# Shaping an antibody Fv against a Leptospira DUF736 protein

A glutamate on one strand of the target, a DUF736 domain-containing protein from Leptospira, lies against two light-chain loops of the starting antibody Fv. All structures and binding effects here are computed rather than measured, and may be mistaken.

Target sequence: MSKLGYMSAEKTDKNGKRFFDLEINLPFCVKMKFFVTENGQKHSPDGKHSSPDFYVYYATNRVGAIWKKISKNSQEFLSAEIVAPSFPDGKLKFALFLNKEDQDTYNVIVSTQRERGDEVTEEVPY

Starting Fv: VH: QVQLVQSGAEVKKPGASVKVSCKASGYTFTSYYIHWVRQAPGQGLEWVGWINPNKGTTFYAQKFRGRVTMTRDTSISTAYMELSRLRSDDTAVYYCARLLENPSTRAFGYWGRGTLVTVSS VL: QAVLTQPPSVSGAPGQRVTISCTGSSSGNLDKKLVHWYQQLPGTAPKLLIYGNKNRPSGVPDRFSGSKSGTSASLAITGLQAEDEADYYCQSSDLVTGYSVFGGGTQLTVL

Predicted complex (target, then binder):
């Protein structure tokens, strides 16, 4: 069950480039569709450890980023943000947790308890 | 209790194919992926791939792409791994395994006993 | 592709402490990844020993412990017993694809 959206399994375009579909379904908003690509430069000699693991695109425009994280309960998840002018600091922040029933897809979780947004400490129910 | 019961040992000649089965019980079969891991005699564990039993989708380690096919029959809660064009270095014990209940940890909590596949002339 | 490196063998006397390391072959292989450990007794399937870097499943004695620092993980066994003589494997996975990698294994000998 997706809470406020999902990210698809890995896909390949006709040129062999790998990507993911990302869909965000906020209440009272039109469905927002993006695609996600891996940051191939993160672990290169010139990459930074703190740089994103993935980038979020709307059409050709980079609008967000995704980082791999480990929760306090020893769960791997993805922390994400996209440009959203109507939100605090101009960003919509969310987490991606593995879908229990389709374990190559991800549920979009927007925490309402995290006004400061420092970390995700709860696991998604599976 | 979760159980994974595998088919018996097989002896094959080079160039043949083998199909190993893994019958699951004690849980909802379609809710958890089945992974396959092999171990050549005296060697370490080598991951082969996974199958999503609900959708039938698969992901294989690059080494096995083109030779491995994973399938399932949801009516009997059974997953299969078929390896074709066998070579002597495919001699190994083939395990099926399932992740712990929280799959985000990606730890293999449940294992079959293994199926020995011997490839010899 | 990711490679997890373990020492091929370690040994210790009964009652002593041994550690087994697990390291990635390149920067970031274990960065932001959980590491799991398996015990394999001769002639048996692997058994989950430690998951999520440090957690013990029910039935695993507390003399087994795991830790992770940056790109290196460690399994520690205290109060070493003859029954601990086995092969030990670390494992990690890619969260996005589910691709899993095992270390090469470590043969523990109890002297």
């Amino acid at each position: 069950m997706s809470k406020l959206g999902y990210m698809s399994a890995e896909k390949t375009d006709k040129n062999g480039k790998r990507f993911f579909d990302l869909e965000i379904n906020l209440p009272f908003c039109v469905k927002m569709k993006f695609f996600v690509t891996e940051n191939g430069q993160k672990h290169s000699p010139d990459g930074k450890h703190s740089s994103p693991d993935f980038y979020v695109y709307y059409a050709t425009n980079r609008v967000g980023a995704i980082w791999k994280k480990i929760s306090k309960n020893s769960q791997e998840f993805l922390s994400a943000e996209i440009v959203a002018p109507s939100f605090p600091d101009g960003k919509l922040k969310f987490a991606l947790f593995l879908n229990k029933e389709d374990q190559d897809t991800y549920n979009v979780i927007v925490s309402t308890q995290r006004e400061r947004g420092d970390e995700v400490t709860e696991e998604v129910p599976y | 209790q979760v159980q994974l019961v595998q088919s018996g040992a097989e002896v094959k000649k080079p160039g043949a194919s083998v199909k190993v089965s893994c019958k699951a019980s004690g849980y909802t079969f379609t809710s958890y992926y089945i992974h396959w891991v092999r171990q050549a005699p005296g060697q370490g564990l080598e991951w082969v791939g996974w199958i999503n039993p609900n959708k039938g989708t698969t992901f294989y380690a690059q080494k096995f792409r083109g030779r491995v096919t994973m399938t399932r029959d949801t009516s009997i809660s059974t997953a299969y791994m078929e390896l074709s064009r066998l070579r002597s270095d495919d001699t190994a014990v083939y395990y099926c395994a399932r992740l712990l209940e929280n799959p985000s940890t990606r730890a293999f909590g449940y294992w079959g006993r293994g199926t020995l596949v011997t490839v010899s002339s | 592709q990711a490679v997890l490196t373990q020492p091929p063998s370690v040994s210790g006397a009964p009652g002593q402490r041994v550690t087994i390391s697990c390291t990635g072959s390149s920067s970031g292989n274990l960065d932001k990844k959980l590491v799991h450990w398996y015990q394999q007794l001769p002639g048996t399937a692997p058994k989950l020993l430690i998951y999520g870097n440090k957690n013990r499943p029910s039935g695993v004695p507390d003399r087994f412990s795991g830790s992770k620092s940056g790109t290196s993980a460690s399994l520690a066994i205290t109060g070493l017993q003859a029954e601990d003589e086995a092969d030990y494997y670390c494992q990690s996975s890619d969260l996005v694809t589910g691709y899993s990698v095992f270390g090469g294994g470590t043969q523990l000998t109890v002297l």

HC and LC mark the binder's heavy and light chains, each numbered sequentially; residues without a chain label belong to the target. Initially, the light chain covers that glutamate, E76, along with K68 and the nonpolar F20, F54, F77 and L78. The heavy chain meets L98 and the loop from K100 to D104. Each trial modifies the template, the best design so far.

## Trial 1: HC Y33→N and HC P103→Y

Once HC Y33→N and HC P103→Y are made, the predicted interaction stays about as strong, and the template stands. In CDR-H1, asparagine gives up tyrosine's packing along D102 to D104, though its backbone bonds to Q103. In CDR-H3, the new tyrosine covers proline's site and hydrogen bonds to the backbones of L98 and K100. Gain and loss may cancel.

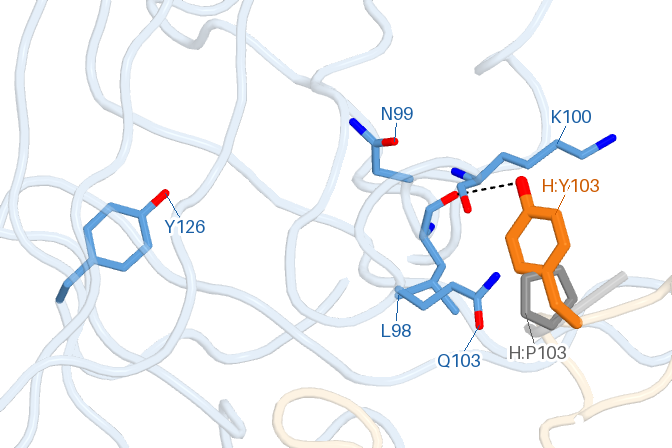
HC P103→Y near L98, N99, K100, Q103 and Y126, with the old side chain gray, the new one orange and target residues blue. Here and below, any dashes link polar atoms that lie close in one sampled model; the description keeps to bonds found in a majority of the models.

## Trial 2: HC W50→N and HC N102→K

Per the model, HC W50→N with HC N102→K probably does not alter affinity, so neither is kept. Tryptophan's contact with D104 and asparagine's hydrogen bond to Q75 disappear, and neither replacement engages the target steadily. HC N52 and HC K55 in CDR-H2 take up D104, perhaps compensating.

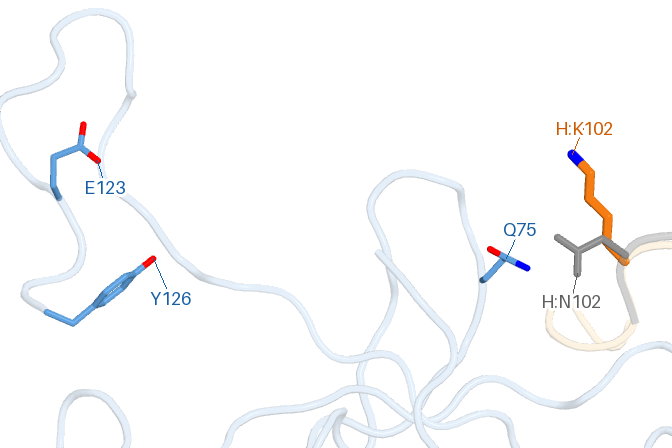
HC N102→K with Q75, E123 and Y126.

## Trial 3: HC Y33→F and LC T97→H

Following HC Y33→F and LC T97→H, the modelled complex is about equally stable, and the template stays. Phenylalanine still lies along D102 to D104 but, lacking a hydroxyl, loses tyrosine's hydrogen bonds. Histidine in CDR-L3 adds one to E10. Either the hydroxyl matters little or new contacts offset its loss.

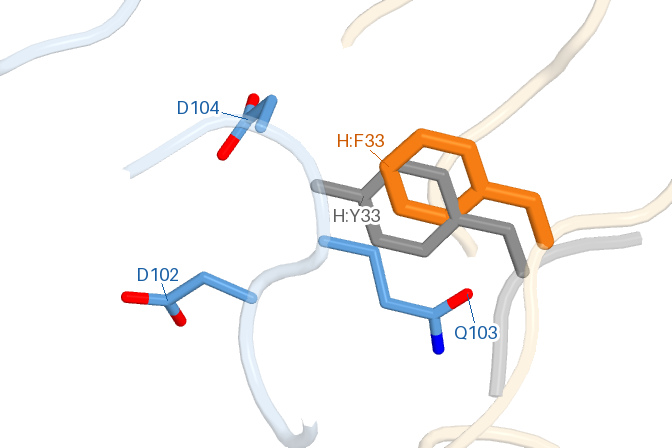
HC Y33→F with D102, Q103 and D104.

## Trial 4: LC G52→F

LC G52→F is expected to lower affinity sharply and is discarded. This CDR-L2 glycine only grazes S74, and with phenylalanine the Fv cannot be placed reliably on the target. A plausible inference is that the ring has no room.

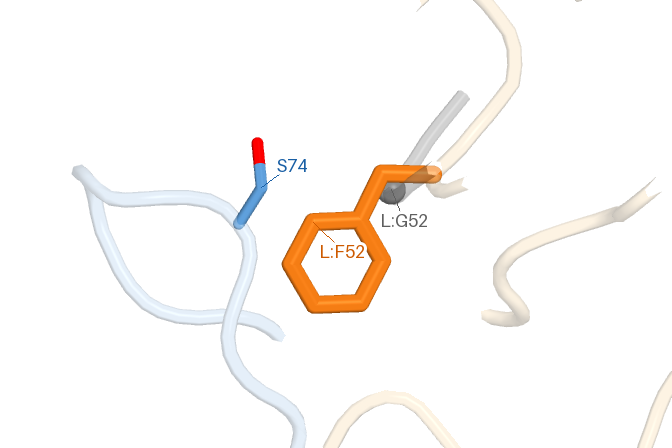
LC G52→F with S74.

## Trial 5: LC K32→I

Once LC K32→I is made, the computed interaction is preserved, leaving the template unchanged. The CDR-L1 lysine rests against K68, whereas isoleucine finds no lasting partner. Its neighbor LC D31 gains a salt bridge to K42, possibly balancing the change.

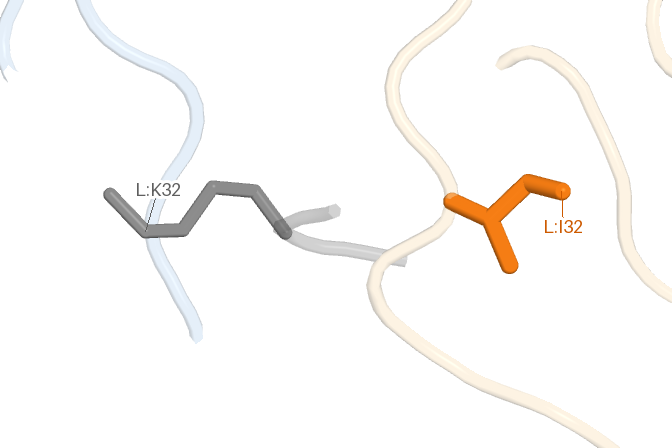
LC K32→I, with the old binder superimposed on the new pose.

## Trial 6: HC N102→Q

Per the model, HC N102→Q probably boosts affinity, and this variant becomes the template. Longer by one methylene, glutamine lies against Q75 instead of hydrogen bonding to it. HC T105 and LC N55 gain hydrogen bonds to S74, and HC S104 meets L98, although LC V96 loses its bond to Y106. The benefit may come from CDR-H3 settling differently.

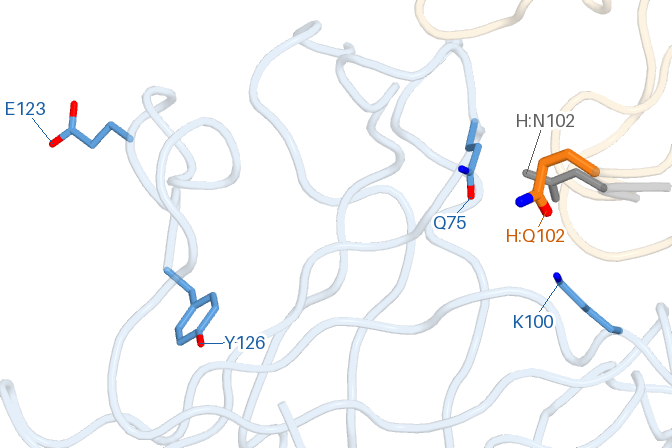
HC N102→Q with Q75, K100, E123 and Y126.

## Trial 7: HC Y33→I and LC L34→Q

Following HC Y33→I and LC L34→Q, the complex is predicted to be less stable, and both are dropped. Isoleucine touches Q103 but cannot reproduce tyrosine's hydrogen bonds. In CDR-L1, glutamine bonds to the S74 backbone while surrendering leucine's contacts with I70 and Q75. HC Q102 also leaves Q75, and HC T105 loses its bond to S74. Either substitution could be responsible.

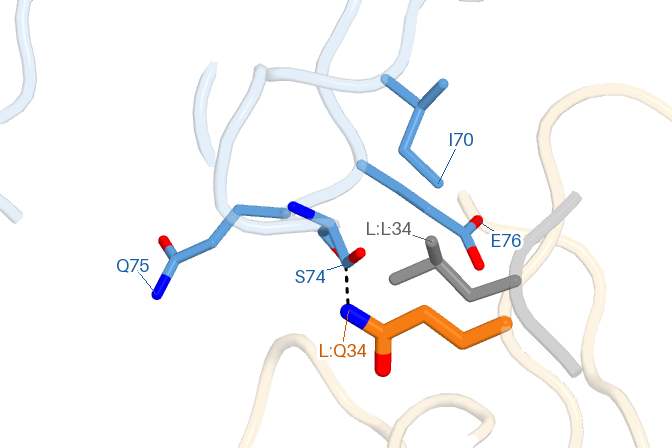
LC L34→Q with I70, S74, Q75 and E76.

## Trial 8: HC S31→R and LC L34→N

HC S31→R with LC L34→N is expected to raise affinity, and both enter the template. Arginine keeps the backbone bond to Q103 and reaches E101 to form a salt bridge. Asparagine bonds to the S74 backbone and holds E76, much as glutamine does in trial 7. Charge pairing and a shorter amide may both help, apparently outweighing the contacts that HC Y33 and HC W50 lose with D104.

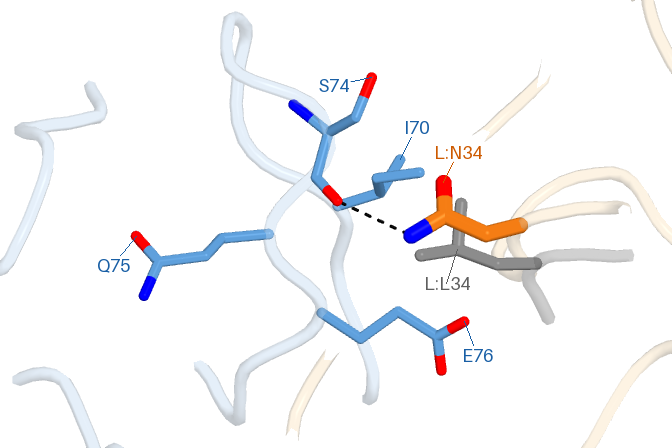
LC L34→N with I70, S74, Q75 and E76.

## Trial 9: HC S104→G and LC D94→E

Once HC S104→G and LC D94→E are made, the predicted interaction is severely undermined, and the pair is rejected. Beforehand, the serine only brushes Q75, E76 and L98, while the CDR-L3 aspartate forms a salt bridge with K68. Afterward, no dependable binding arrangement emerges. Glutamate's extra length might misplace the charge, or glycine might loosen CDR-H3.

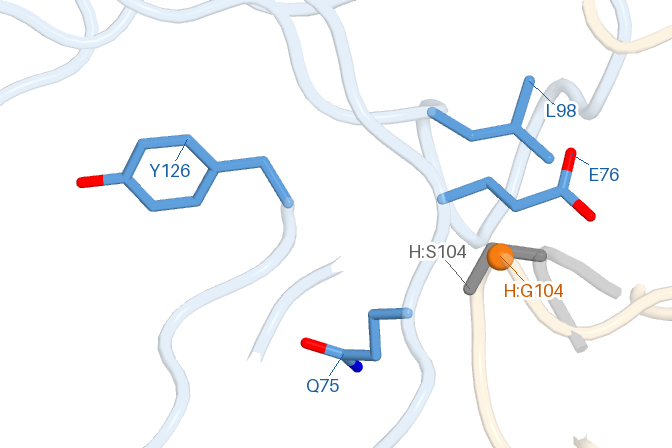
HC S104→G with Q75, E76, L98 and Y126.

## Trial 10: HC E101→T and HC R106→L

Per the model, HC E101→T with HC R106→L probably boosts affinity, and both are carried forward. Threonine lightly touches K100, replacing a glutamate with no steady partner. Leucine rests against E76, whereas arginine only skims L98. HC Y33 also regains its bond to D104. Trading two poorly used CDR-H3 charges for compact side chains may ease packing, though their shares cannot be separated.

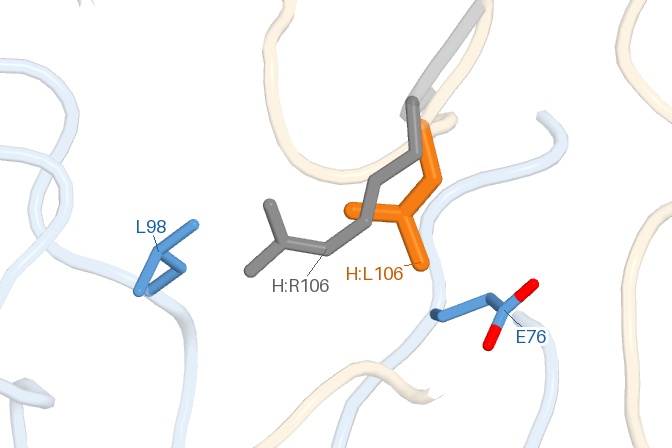
HC R106→L with E76 and L98.

## Trial 11: HC N54→L

Following HC N54→L, the modelled complex is less stable, so asparagine stays. Neither residue contacts the target consistently, yet HC Y33 loses its bond to D104, and HC S104 and HC L106 lose contacts with E76. The effect seems indirect, perhaps through the shape of CDR-H2.

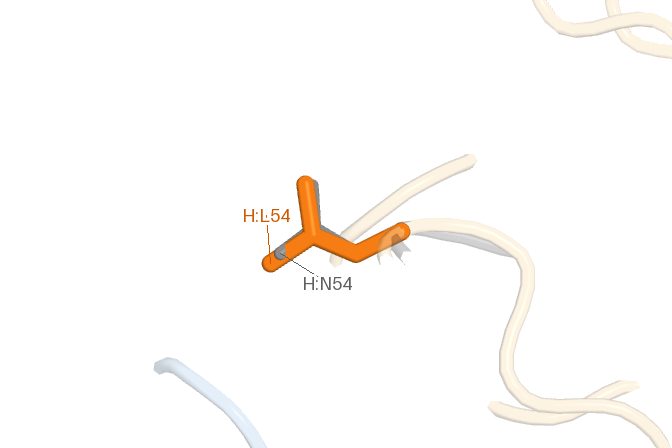
HC N54→L, with no target residue near enough to draw.

## Trial 12: HC Y33→K and HC S104→G

HC Y33→K with HC S104→G is expected to raise affinity, and both join the template. Lysine makes only glancing contact with Q103 and D104, to which tyrosine hydrogen bonds, while HC N52 picks up D104. Glycine loses serine's bond to Q75 but retains the backbone pairing with E76.

These contacts do not readily explain the gain; positive charge may suit the acidic loop. Glycine's acceptance here also points toward LC D94→E as the problem in trial 9, although the templates differ.

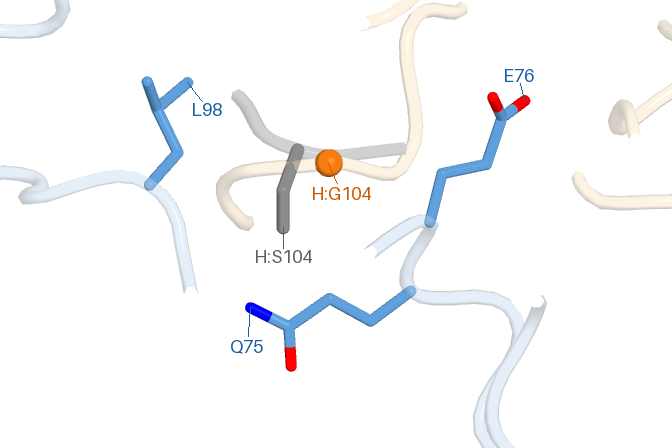
HC S104→G with Q75, E76 and L98.

## Trial 13: HC Y32→A and HC K33→Q

Once HC Y32→A and HC K33→Q are made, the computed interaction is greatly weakened, and neither is retained. Alanine, like tyrosine, scarcely reaches Q103, while glutamine adds packing and hydrogen bonds there, so the contacts do not account for the decline. The lost ring may support CDR-H1, or the lost charge may matter.

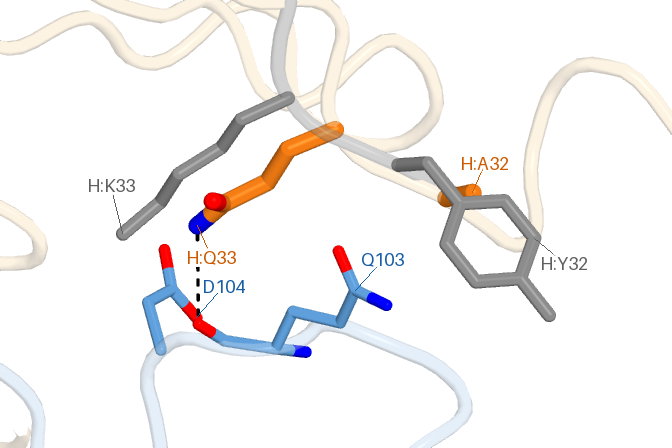
HC K33→Q and HC Y32→A with Q103 and D104.

## Trial 14: LC G28→N

Per the model, LC G28→N probably does not alter affinity, and the template keeps glycine. Neither residue holds a target contact, suggesting that this part of CDR-L1 has room for a side chain but offers it no partner.

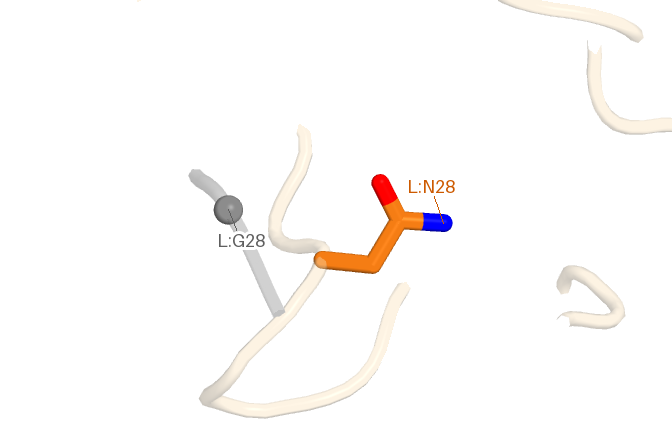
LC G28→N, with the old binder superimposed on the new pose.

## Trial 15: HC T30→S and LC S26→T

Following HC T30→S and LC S26→T, the complex is predicted to be about equally stable, and the template stands. Each substitution keeps a hydroxyl while removing or adding a methyl group, and neither position engages the target steadily before or after.

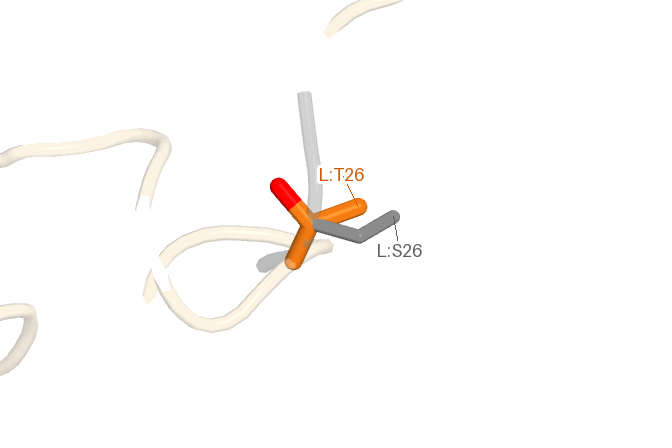
LC S26→T, with no target residue near enough to draw.

## What this target wants

The best design comes from trial 12 and is predicted to bind far better than the start, with a confidently modelled interface. It carries HC S31→R, HC Y33→K, HC E101→T, HC N102→Q, HC S104→G, HC R106→L and LC L34→N. Only HC N102→Q is tested alone.

Final Fv: VH: QVQLVQSGAEVKKPGASVKVSCKASGYTFTRYKIHWVRQAPGQGLEWVGWINPNKGTTFYAQKFRGRVTMTRDTSISTAYMELSRLRSDDTAVYYCARLLTQPGTLAFGYWGRGTLVTVSS VL: QAVLTQPPSVSGAPGQRVTISCTGSSSGNLDKKNVHWYQQLPGTAPKLLIYGNKNRPSGVPDRFSGSKSGTSASLAITGLQAEDEADYYCQSSDLVTGYSVFGGGTQLTVL

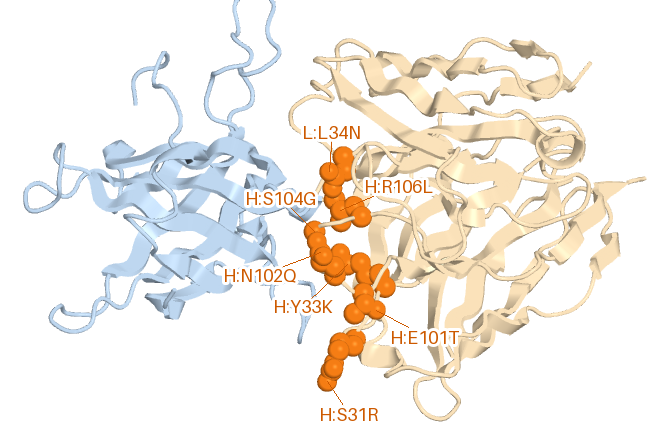
The final complex, with the target pale blue, the binder pale orange and side chains that differ from the start as orange spheres.

Along N73 to E76, the predictions favor amides and backbone hydrogen bonds. HC Q102 bonds to the N73 backbone, LC N34 and LC N55 hold S74, and HC G104 pairs with the E76 backbone while HC L106 packs alongside. Nonpolar side chains suit the hydrophobic patches: HC P103 on L98, LC L95 on F77 and L78, and LC V96 on F20 and F54.

They also favor complementary charge, with HC R31 at E101, HC K55 at D104, HC K33 nearby, and LC D94 at K68. They argue against bulk at LC 52 and leucine at HC 54. Lengthening LC D94, or stripping the HC Y32 ring and HC K33 charge, also looks risky, though that evidence comes from paired substitutions.